The target is a cytidine deaminase from Bacillota, and the sequence shown may be only one domain of it. Enzymes of this family convert cytidine to uridine.

Target sequence: MINKEELKNEAIKARELSYSPYSHFKVGAALLTKDGKYIYGANIENSAYGLCLCAERNAIFGAYMQGYKKEDIIALGLVTDSPKLASPCGSCRQVMSELLSHDVPVYMFTLKGEELVKTVEELLPYSFDSDNLDK

The binder is a minibinder, a single small chain of 77 residues folded into helices joined by short loops.

Starting binder sequence: SEELIREFVEGGFSYDDVREAYEYYLGEDAYFTRRALQTMAIYAHVAGVSFYDAYEYYRDDPDLLREAVEDWAREHQ

Structure prediction before any mutation:
Amino acid sequence: MINKEELKNEAIKARELSYSPYSHFKVGAALLTKDGKYIYGANIENSAYGLCLCAERNAIFGAYMQGYKKEDIIALGLVTDSPKLASPCGSCRQVMSELLSHDVPVYMFTLKGEELVKTVEELLPYSFDSDNLDK
Amino acid sequence: SEELIREFVEGGFSYDDVREAYEYYLGEDAYFTRRALQTMAIYAHVAGVSFYDAYEYYRDDPDLLREAVEDWAREHQ
Repeated sequence: MINKEELKNEAIKARELSYSPYSHFKVGAALLTKDGKYIYGANIENSAYGLCLCAERNAIFGAYMQGYKKEDIIALGLVTDSPKLASPCGSCRQVMSELLSHDVPVYMFTLKGEELVKTVEELLPYSFDSDNLDK
Repeated sequence: SEELIREFVEGGFSYDDVREAYEYYLGEDAYFTRRALQTMAIYAHVAGVSFYDAYEYYRDDPDLLREAVEDWAREHQ
């Protein structure tokens, strides 16, 4: 069972790890594992914007580096500084589609308490077709 | 300039979105304008939104943009 309030709080803690001097926009991600642990990610920026690494990918790559496998990851929580709910970008959706099980819920939060939940599968249509970059 | 706009279009952003942001900041000096567009590109990339959404975000909070542009100088010293 996913404790979404705990997941949100862990993503908020992860957000504090952000290196975001260029945008002043912080993103935190927390992955929940089957054994009840949280793996953190935060955006790590670069002055060359194509080299910025998003919070989601930092968390996923970190879990793999710690020896977790796809089947060990059961949820992802994401929080951003945006007043509007943000969804993972196309690159992050592509990474999720390969490295997470497709039924994994992705919880998107604002700091004001708004939330949206989509599975990795539900996010896939926007990761395969550049013509559908907008909703 | 068109060359500056094209730099971001070659990075995958919409020409019209980048041009609108560029033209909005034309009253600023060239350093500020370049760094503002770079900040918006980073935000759009990190947040997974369009360049227009990034432009709107900073347009609505100009003090945040100014602080970000000032930090470019510190990080590139």

The site on the target is built mostly from loops. One stretch, Y19 to F25, offers aromatic rings, a proline and H24. A second runs from N43 to C54 and includes Y49, which sits on a helix. A third, from T80 to C89, mixes small residues with K84 and two prolines, and V27 lies on a strand close by. The surface is therefore partly greasy and partly polar, with exposed backbone that can take part in hydrogen bonds.

The starting binder meets this site mainly with helix 3 (T39 to A47) and helix 5 (L64 to H76). Y58 on helix 4 adds a hydrogen bond, and F8 and F13 sit against Y49. Every structure and every verdict below is computed; nobody has measured how tightly any of these proteins bind.

Each mutant is compared with the incumbent, the best design so far, and replaces it only if it is predicted to do better.

## H45→Q

H45 sits on helix 3 of the binder. In the incumbent it rests against the target's G50 and C52, and its side chain hydrogen-bonds to the backbone of C52. Glutamine is also polar, but it has no ring. Does the H45→Q variant still hold onto the target as well as before?

Yes, just as well, according to the prediction, so the incumbent stays. Q45 gives up the C52 hydrogen bond and lies against the target's Y49 instead, while the binder's I42 gains contact with S47. The new packing probably makes up for the lost polar contact.

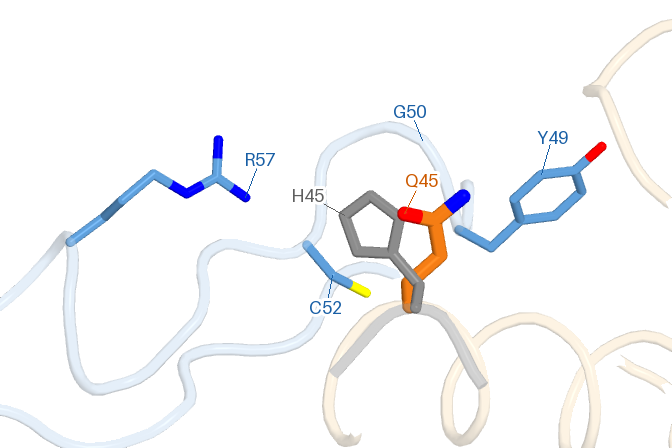
Close-up of H45→Q, with the old side chain in gray, the new one in orange and the target's Y49, G50, C52 and R57 in blue. Each close-up shows one of several predicted models, with close polar atoms joined by dashes; a bond that most other predictions lack is treated as absent in the text.

## L64→I

L64, on helix 5, lies against the target's H24. Isoleucine has the same size and the same greasy character, but it branches closer to the backbone. Does L64→I improve binding, or is it a liability?

Neither; the mutation is predicted to be neutral, and the incumbent is kept. I64 still lies against H24, and the binder's D71 picks up a contact with P21. Swapping one apolar side chain for another of equal size likely changes little here.

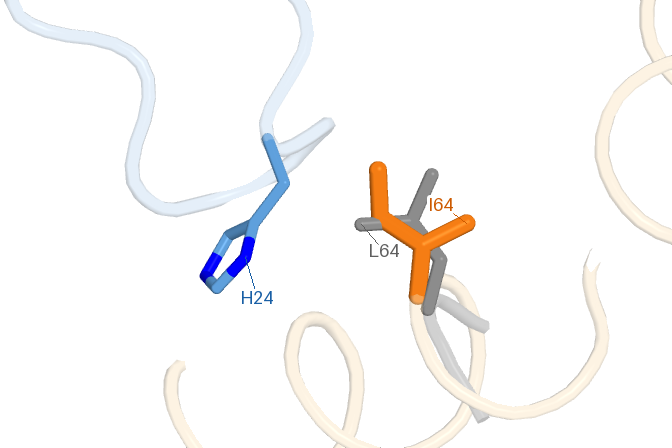
Close-up of L64→I beside the target's H24.

## W72→M

W72 is a large aromatic residue on helix 5, set against the target's Y22 and S47. Methionine is apolar too, but slimmer and flexible. Say what W72→M does to the interaction with the target.

It loosens the interaction, by the model's estimate, and the incumbent remains. M72 has no position the model is sure of, so no replacement contact can be named. The likely reason is the loss of a broad aromatic surface beside Y22, which a thin, flexible chain does not restore.

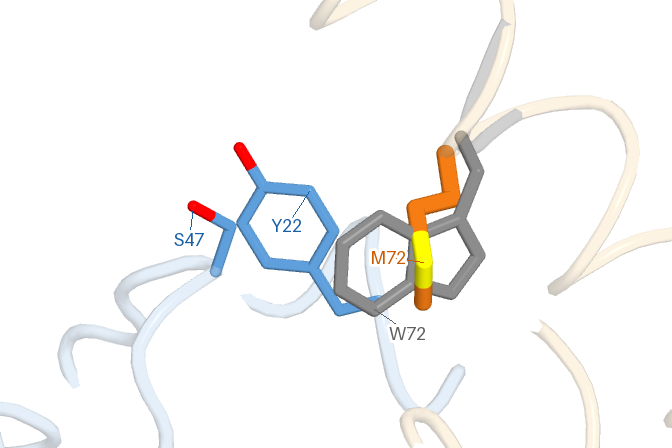
Close-up of W72→M, with the target's Y22 and S47.

## H76→R

H76, near the end of helix 5, rests against the target's Y22. Arginine is longer and carries a positive charge. Judge the H76→R variant: does binding to the target drop?

No, it is predicted to hold steady, and the incumbent is unchanged. R76 leaves Y22 and hydrogen-bonds to the target's S47. One contact seems to be traded for another of similar worth.

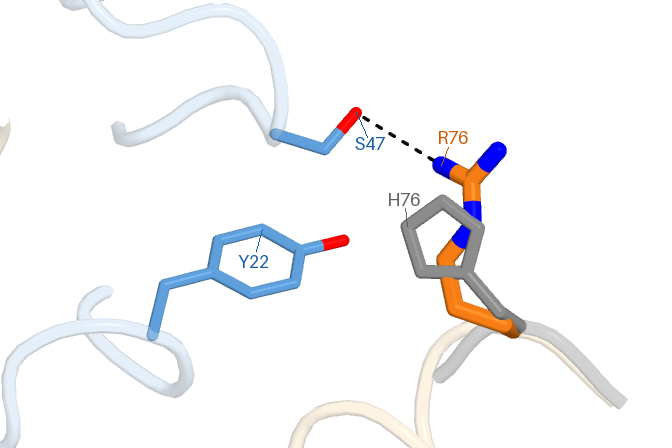
Close-up of H76→R, with the target's Y22 and S47.

## Y58→H

Y58, on helix 4, uses its side chain to hydrogen-bond to the backbone of the target's S23. Histidine is smaller, but it is also an aromatic ring able to form hydrogen bonds. Does the Y58→H variant still hold onto the target as well as before?

No, it is expected to hold on far less well, and the incumbent stays. H58 cannot be placed with confidence, so nothing shows the hydrogen bond to S23 being replaced. Losing that bond is a plausible cause, since the smaller ring may not fill tyrosine's role.

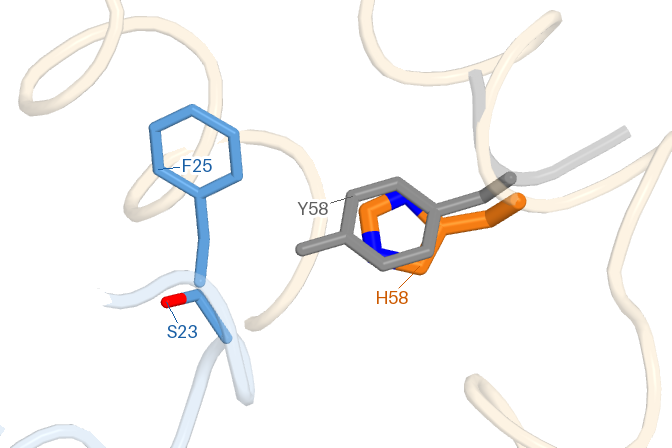
Close-up of Y58→H, with the target's S23 and F25.

## T39→I

T39 is on helix 3, where its side chain hydrogen-bonds to the backbone of the target's Y22. Isoleucine is a little larger and wholly apolar, so it cannot keep that bond. Does T39→I improve binding, or is it a liability?

It improves binding, the computation suggests, and this mutant becomes the incumbent. I39 now lies against Y22. Elsewhere on the binder, I42 gains S47, and both E67 and D71 come to rest against H24, while E75 loses its contact with P21. An apolar side chain probably suits the aromatic surface of Y22 well enough to outweigh the lost bond.

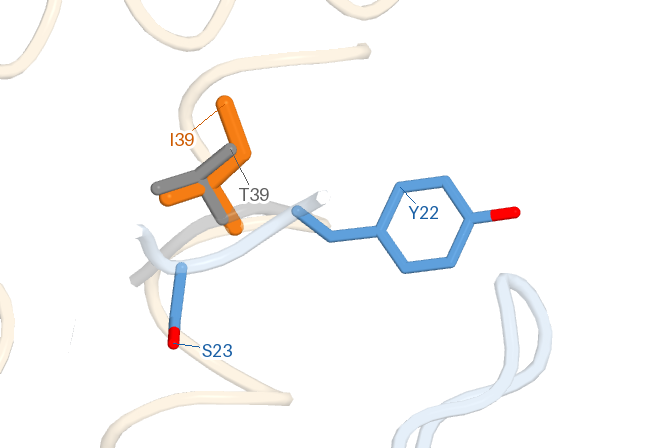
Close-up of T39→I, with the target's Y22 and S23.

## Y57→N

Y57, on helix 4, makes only a marginal contact with the target's F25. Asparagine is much smaller, polar and not aromatic. Say what Y57→N does to the interaction with the target.

It is predicted to loosen the interaction, so the incumbent stays. N57 has no lasting contact with the target, although the binder's Y43 gains one with S23. Losing an aromatic side chain near F25 may matter, but so slight a contact does not fully explain the drop.

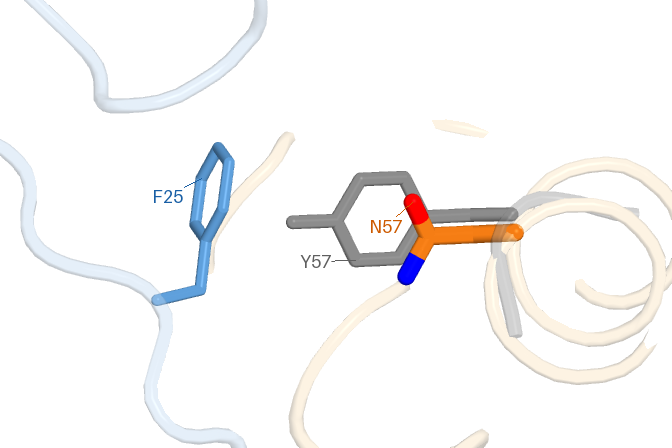
Close-up of Y57→N beside the target's F25.

## H45→I

Position 45 comes up again, now with I39 in place. In this incumbent, H45 rests against the target's C52, hydrogen-bonds to the backbone of C52 and also hydrogen-bonds to the target's R57. Isoleucine can make none of those polar contacts. Judge the H45→I variant: does binding to the target drop?

No, it is predicted to climb, and this mutant is the new incumbent. I45 sits against the target's Y49, as Q45 did. The binder's backbone also gains hydrogen bonds: from E7 to Y49, from A47 to the backbone of S87, and from G48 to S87. I42 loses S47. The likely gain at position 45 itself is apolar contact with an aromatic ring, which a greasy side chain makes at less cost than a polar one.

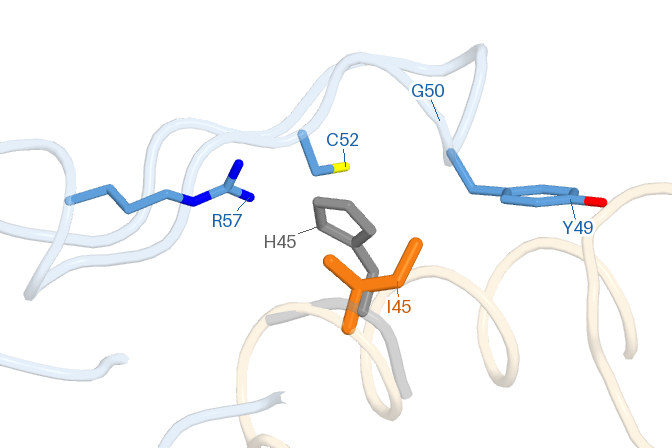
Close-up of H45→I, with the target's Y49, G50, C52 and R57.

## A47→L

A47, at the end of helix 3, lies against the target's F25, and its backbone pairs with the backbone of S87. Leucine is considerably bulkier and still apolar. Does the A47→L variant still hold onto the target as well as before?

No, it is predicted to hold on less well, and the incumbent is kept. Yet L47 reaches T80, S82 and A86 and keeps the backbone bond to S87, while the binder's Y57 moves against F25. The contacts alone do not explain the loss.

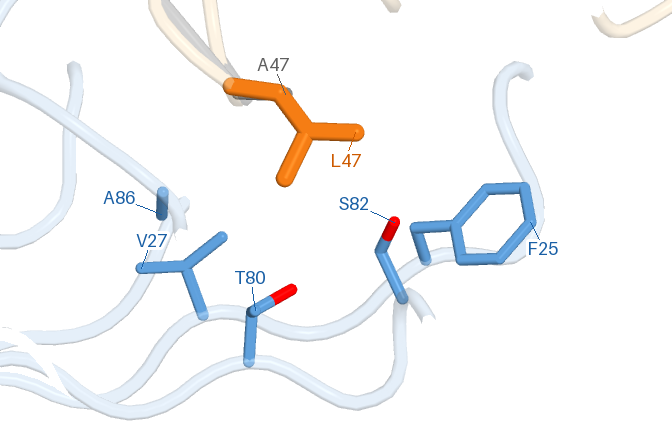
Close-up of A47→L, with the target's F25, V27, T80, S82 and A86.

## E67→R

E67, on helix 5, rests against the target's H24. Arginine reverses the charge from negative to positive and is longer. Does E67→R improve binding, or is it a liability?

Neither; the predicted effect is neutral, and the incumbent stays. R67 makes only glancing contact with H24. Since even a reversed charge changes so little, this position probably contributes little through its charge.

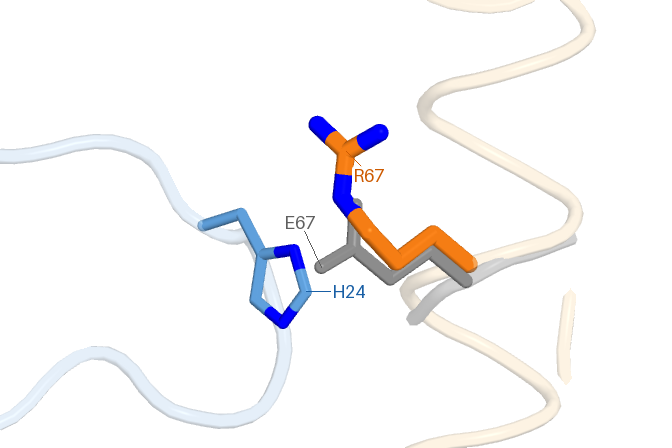
Close-up of E67→R beside the target's H24.

## G48→A

G48 is in the loop after helix 3, and its backbone hydrogen-bonds to the target's S87. Alanine adds just one methyl group. Say what G48→A does to the interaction with the target.

It loosens the interaction, the model predicts, and the incumbent remains. A48 touches P88 and C89, but the backbone bonds to S87 from both position 48 and its neighbor A47 disappear. Even a small side chain may be too much where the backbone has to come close.

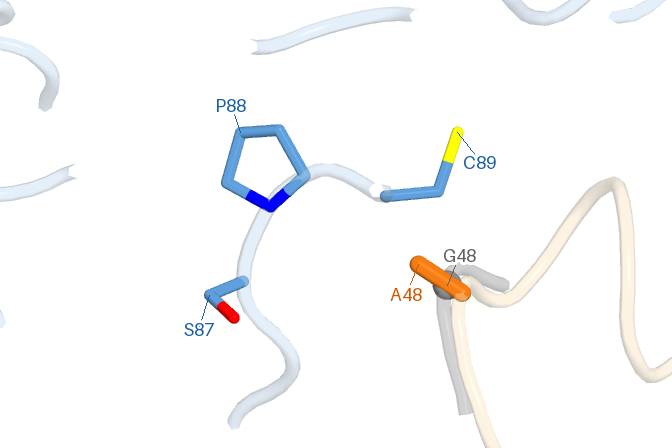
Close-up of G48→A, with the target's S87, P88 and C89.

## I39→Q + D53→P + L64→I

Three mutations arrive together. I39 lies against the target's Y22 and becomes a polar glutamine. D53, on helix 4, has no steady contact with the target and becomes proline. L64, which now only grazes H24, becomes isoleucine. Judge the I39→Q + D53→P + L64→I variant: does binding to the target drop?

Yes, it is predicted to drop sharply, and the incumbent stays. None of the three new side chains can be placed with confidence. L64→I was neutral on its own in an earlier version, but the trio does not show which mutation does the harm. Proline is one suspect, because it fits poorly within most helices.

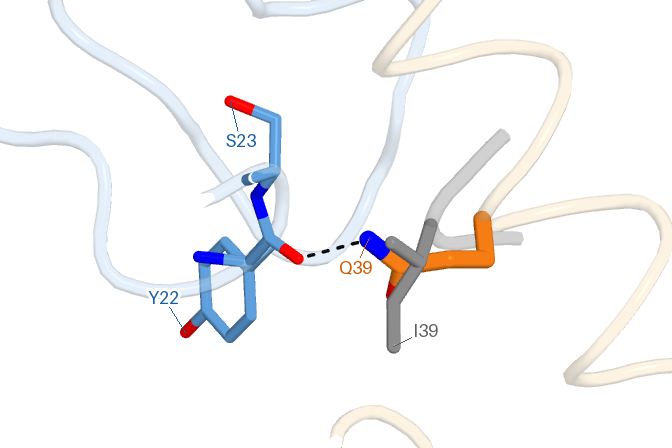
Close-up of I39→Q, with the target's Y22 and S23.

## E7→V + I39→L + A41→I

Another trio. E7, on helix 1, hydrogen-bonds through its backbone to the target's Y49 and becomes valine. I39, against Y22, becomes leucine. A41, against Y49, becomes the larger isoleucine. Does the E7→V + I39→L + A41→I variant still hold onto the target as well as before?

No, it is expected to hold on far less well, so the incumbent is retained. Again, none of the new side chains has a reliable position. All three are apolar, so greasiness alone is evidently not enough, but the blame cannot be divided among them.

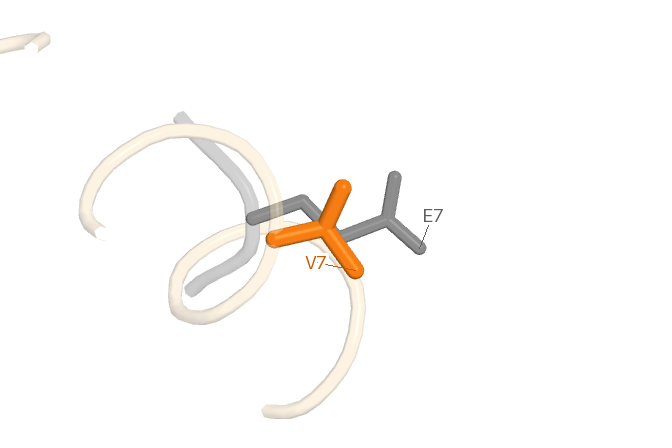
Close-up of E7→V, laid onto the earlier design's pose, with no target residue close enough to be drawn.

## Y58→V

Y58 still hydrogen-bonds to the backbone of the target's S23. Valine is small and apolar and has nothing to form such a bond with. Does Y58→V improve binding, or is it a liability?

It is a liability, and a large one by prediction; the incumbent stays. V58 has no steady contact with the target, and the binder's E67 also loses H24. As with histidine here, the likeliest cause is that the tyrosine's hydrogen bond goes unreplaced.

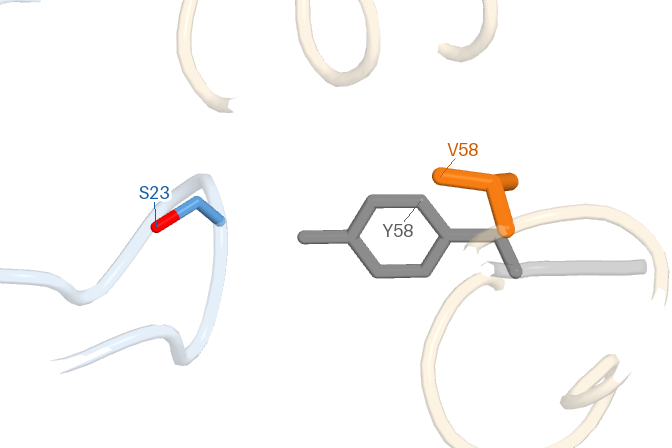
Close-up of Y58→V beside the target's S23.

## E75→M

E75 is near the end of helix 5. It touched Y19, P21 and Y22 in the starting design, but in the current incumbent it has no steady contact. Methionine is uncharged, apolar and flexible. Say what E75→M does to the interaction with the target.

It tightens the interaction, according to the prediction, and the mutant takes over as incumbent. M75 settles against P21 and Y22, though G48 loses its backbone bond to S87. An apolar side chain probably suits a proline and an aromatic ring better than a charged one does.

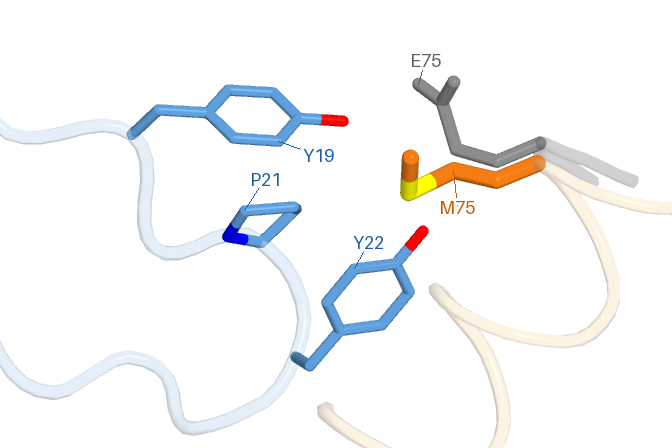
Close-up of E75→M, with the target's Y19, P21 and Y22.

## A47→L + Y57→N + H76→Q

Two familiar mutations return with a third. A47 lies against F25 and becomes leucine. Y57 now rests against the target's P83 and becomes asparagine. H76 contacts and hydrogen-bonds to Y22, and becomes glutamine. Judge the A47→L + Y57→N + H76→Q variant: does binding to the target drop?

No, it is predicted to climb, and this mutant becomes the incumbent. L47 reaches V27, T80, S82 and A86, with its backbone bonded to that of S87. N57 sits against F25, while Q76 has no steady contact. Y43 gains a hydrogen bond to S82, G48 regains its backbone bond to S87, and Y58 also touches F25. A47→L and Y57→N each lowered the prediction alone, in earlier versions. Perhaps the smaller N57 leaves room for the larger L47, but no single mutation can be given the credit.

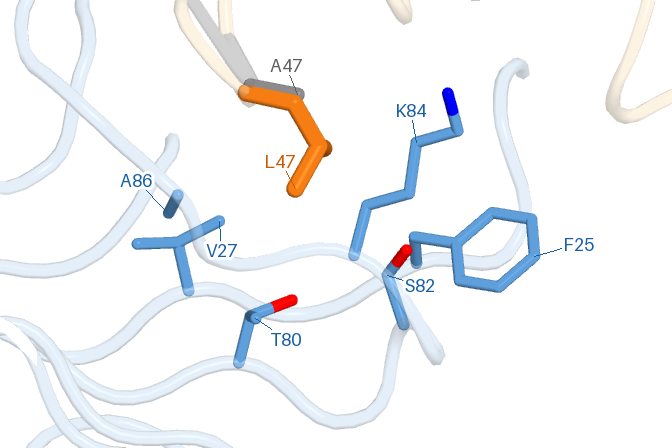
Close-up of A47→L, with the target's F25, V27, T80, S82, K84 and A86.

## N57→E

N57 now lies against the target's F25. Glutamate is longer and negatively charged. Does the N57→E variant still hold onto the target as well as before?

Yes, just as well, by prediction, and the incumbent stays. E57 keeps F25 and adds P83. The extra reach and charge seem to bring no net benefit.

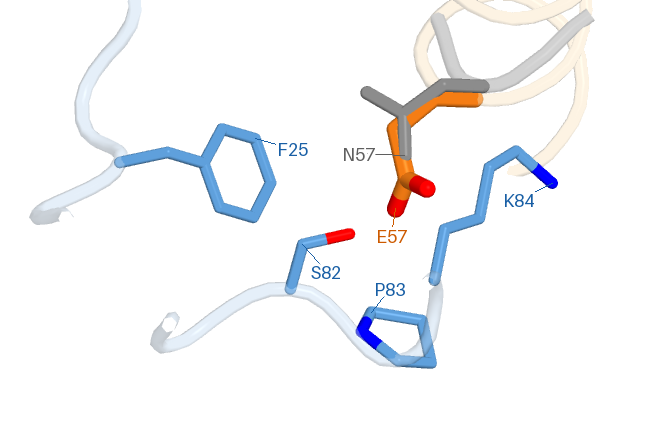
Close-up of N57→E, with the target's F25, S82, P83 and K84.

## The design that remains

The overall best is the mutant carrying A47→L + Y57→N + H76→Q on top of T39→I, H45→I and E75→M. It is predicted to be far better than the starting design.

Final binder sequence: SEELIREFVEGGFSYDDVREAYEYYLGEDAYFTRRALQIMAIYAIVLGVSFYDAYENYRDDPDLLREAVEDWARMQQ

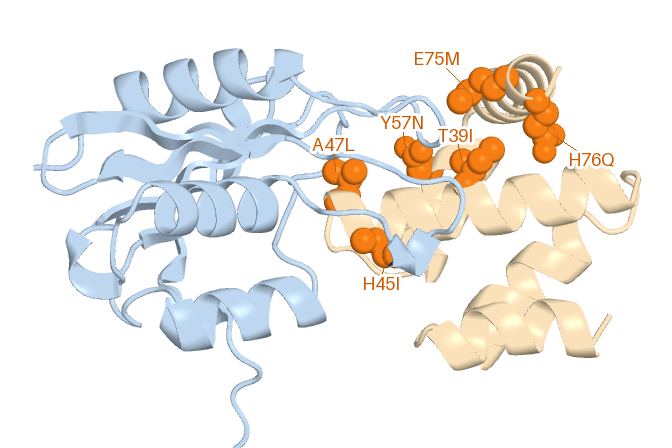
The whole final complex, with the target in pale blue, the binder in pale orange and the side chains that differ from the start shown as orange spheres.

## What this target wants from a binder

The predictions favor apolar side chains where the binder faces the target's aromatic residues. Isoleucine does well at 39 against Y22 and at 45 against Y49, and methionine does well at 75 against P21 and Y22. At 45, glutamine merely matches histidine. At 39, glutamine and leucine appear only in failing trios, so neither is judged on its own.

Two aromatic positions look worth keeping. Y58 should stay tyrosine for its hydrogen bond to the backbone of S23, since both histidine and valine are predicted to be far worse. W72 should stay broad and aromatic against Y22 and S47, as methionine falls short there.

G48 is best left as glycine, so that the backbone can approach S87. Leucine at 47 is favored only in company: alone it lowers the prediction, while alongside N57 and Q76 it is part of a gain. Asparagine at 57 follows the same pattern, and glutamate then does equally well there.

Positions 64, 67 and 76 tolerate the single changes tried, so they offer freedom more than leverage. What the predictions advise against is removing Y58's side-chain hydrogen bond, trimming W72, adding bulk at G48, and changing several contact residues at once, which twice gives a large predicted loss without showing which change is to blame.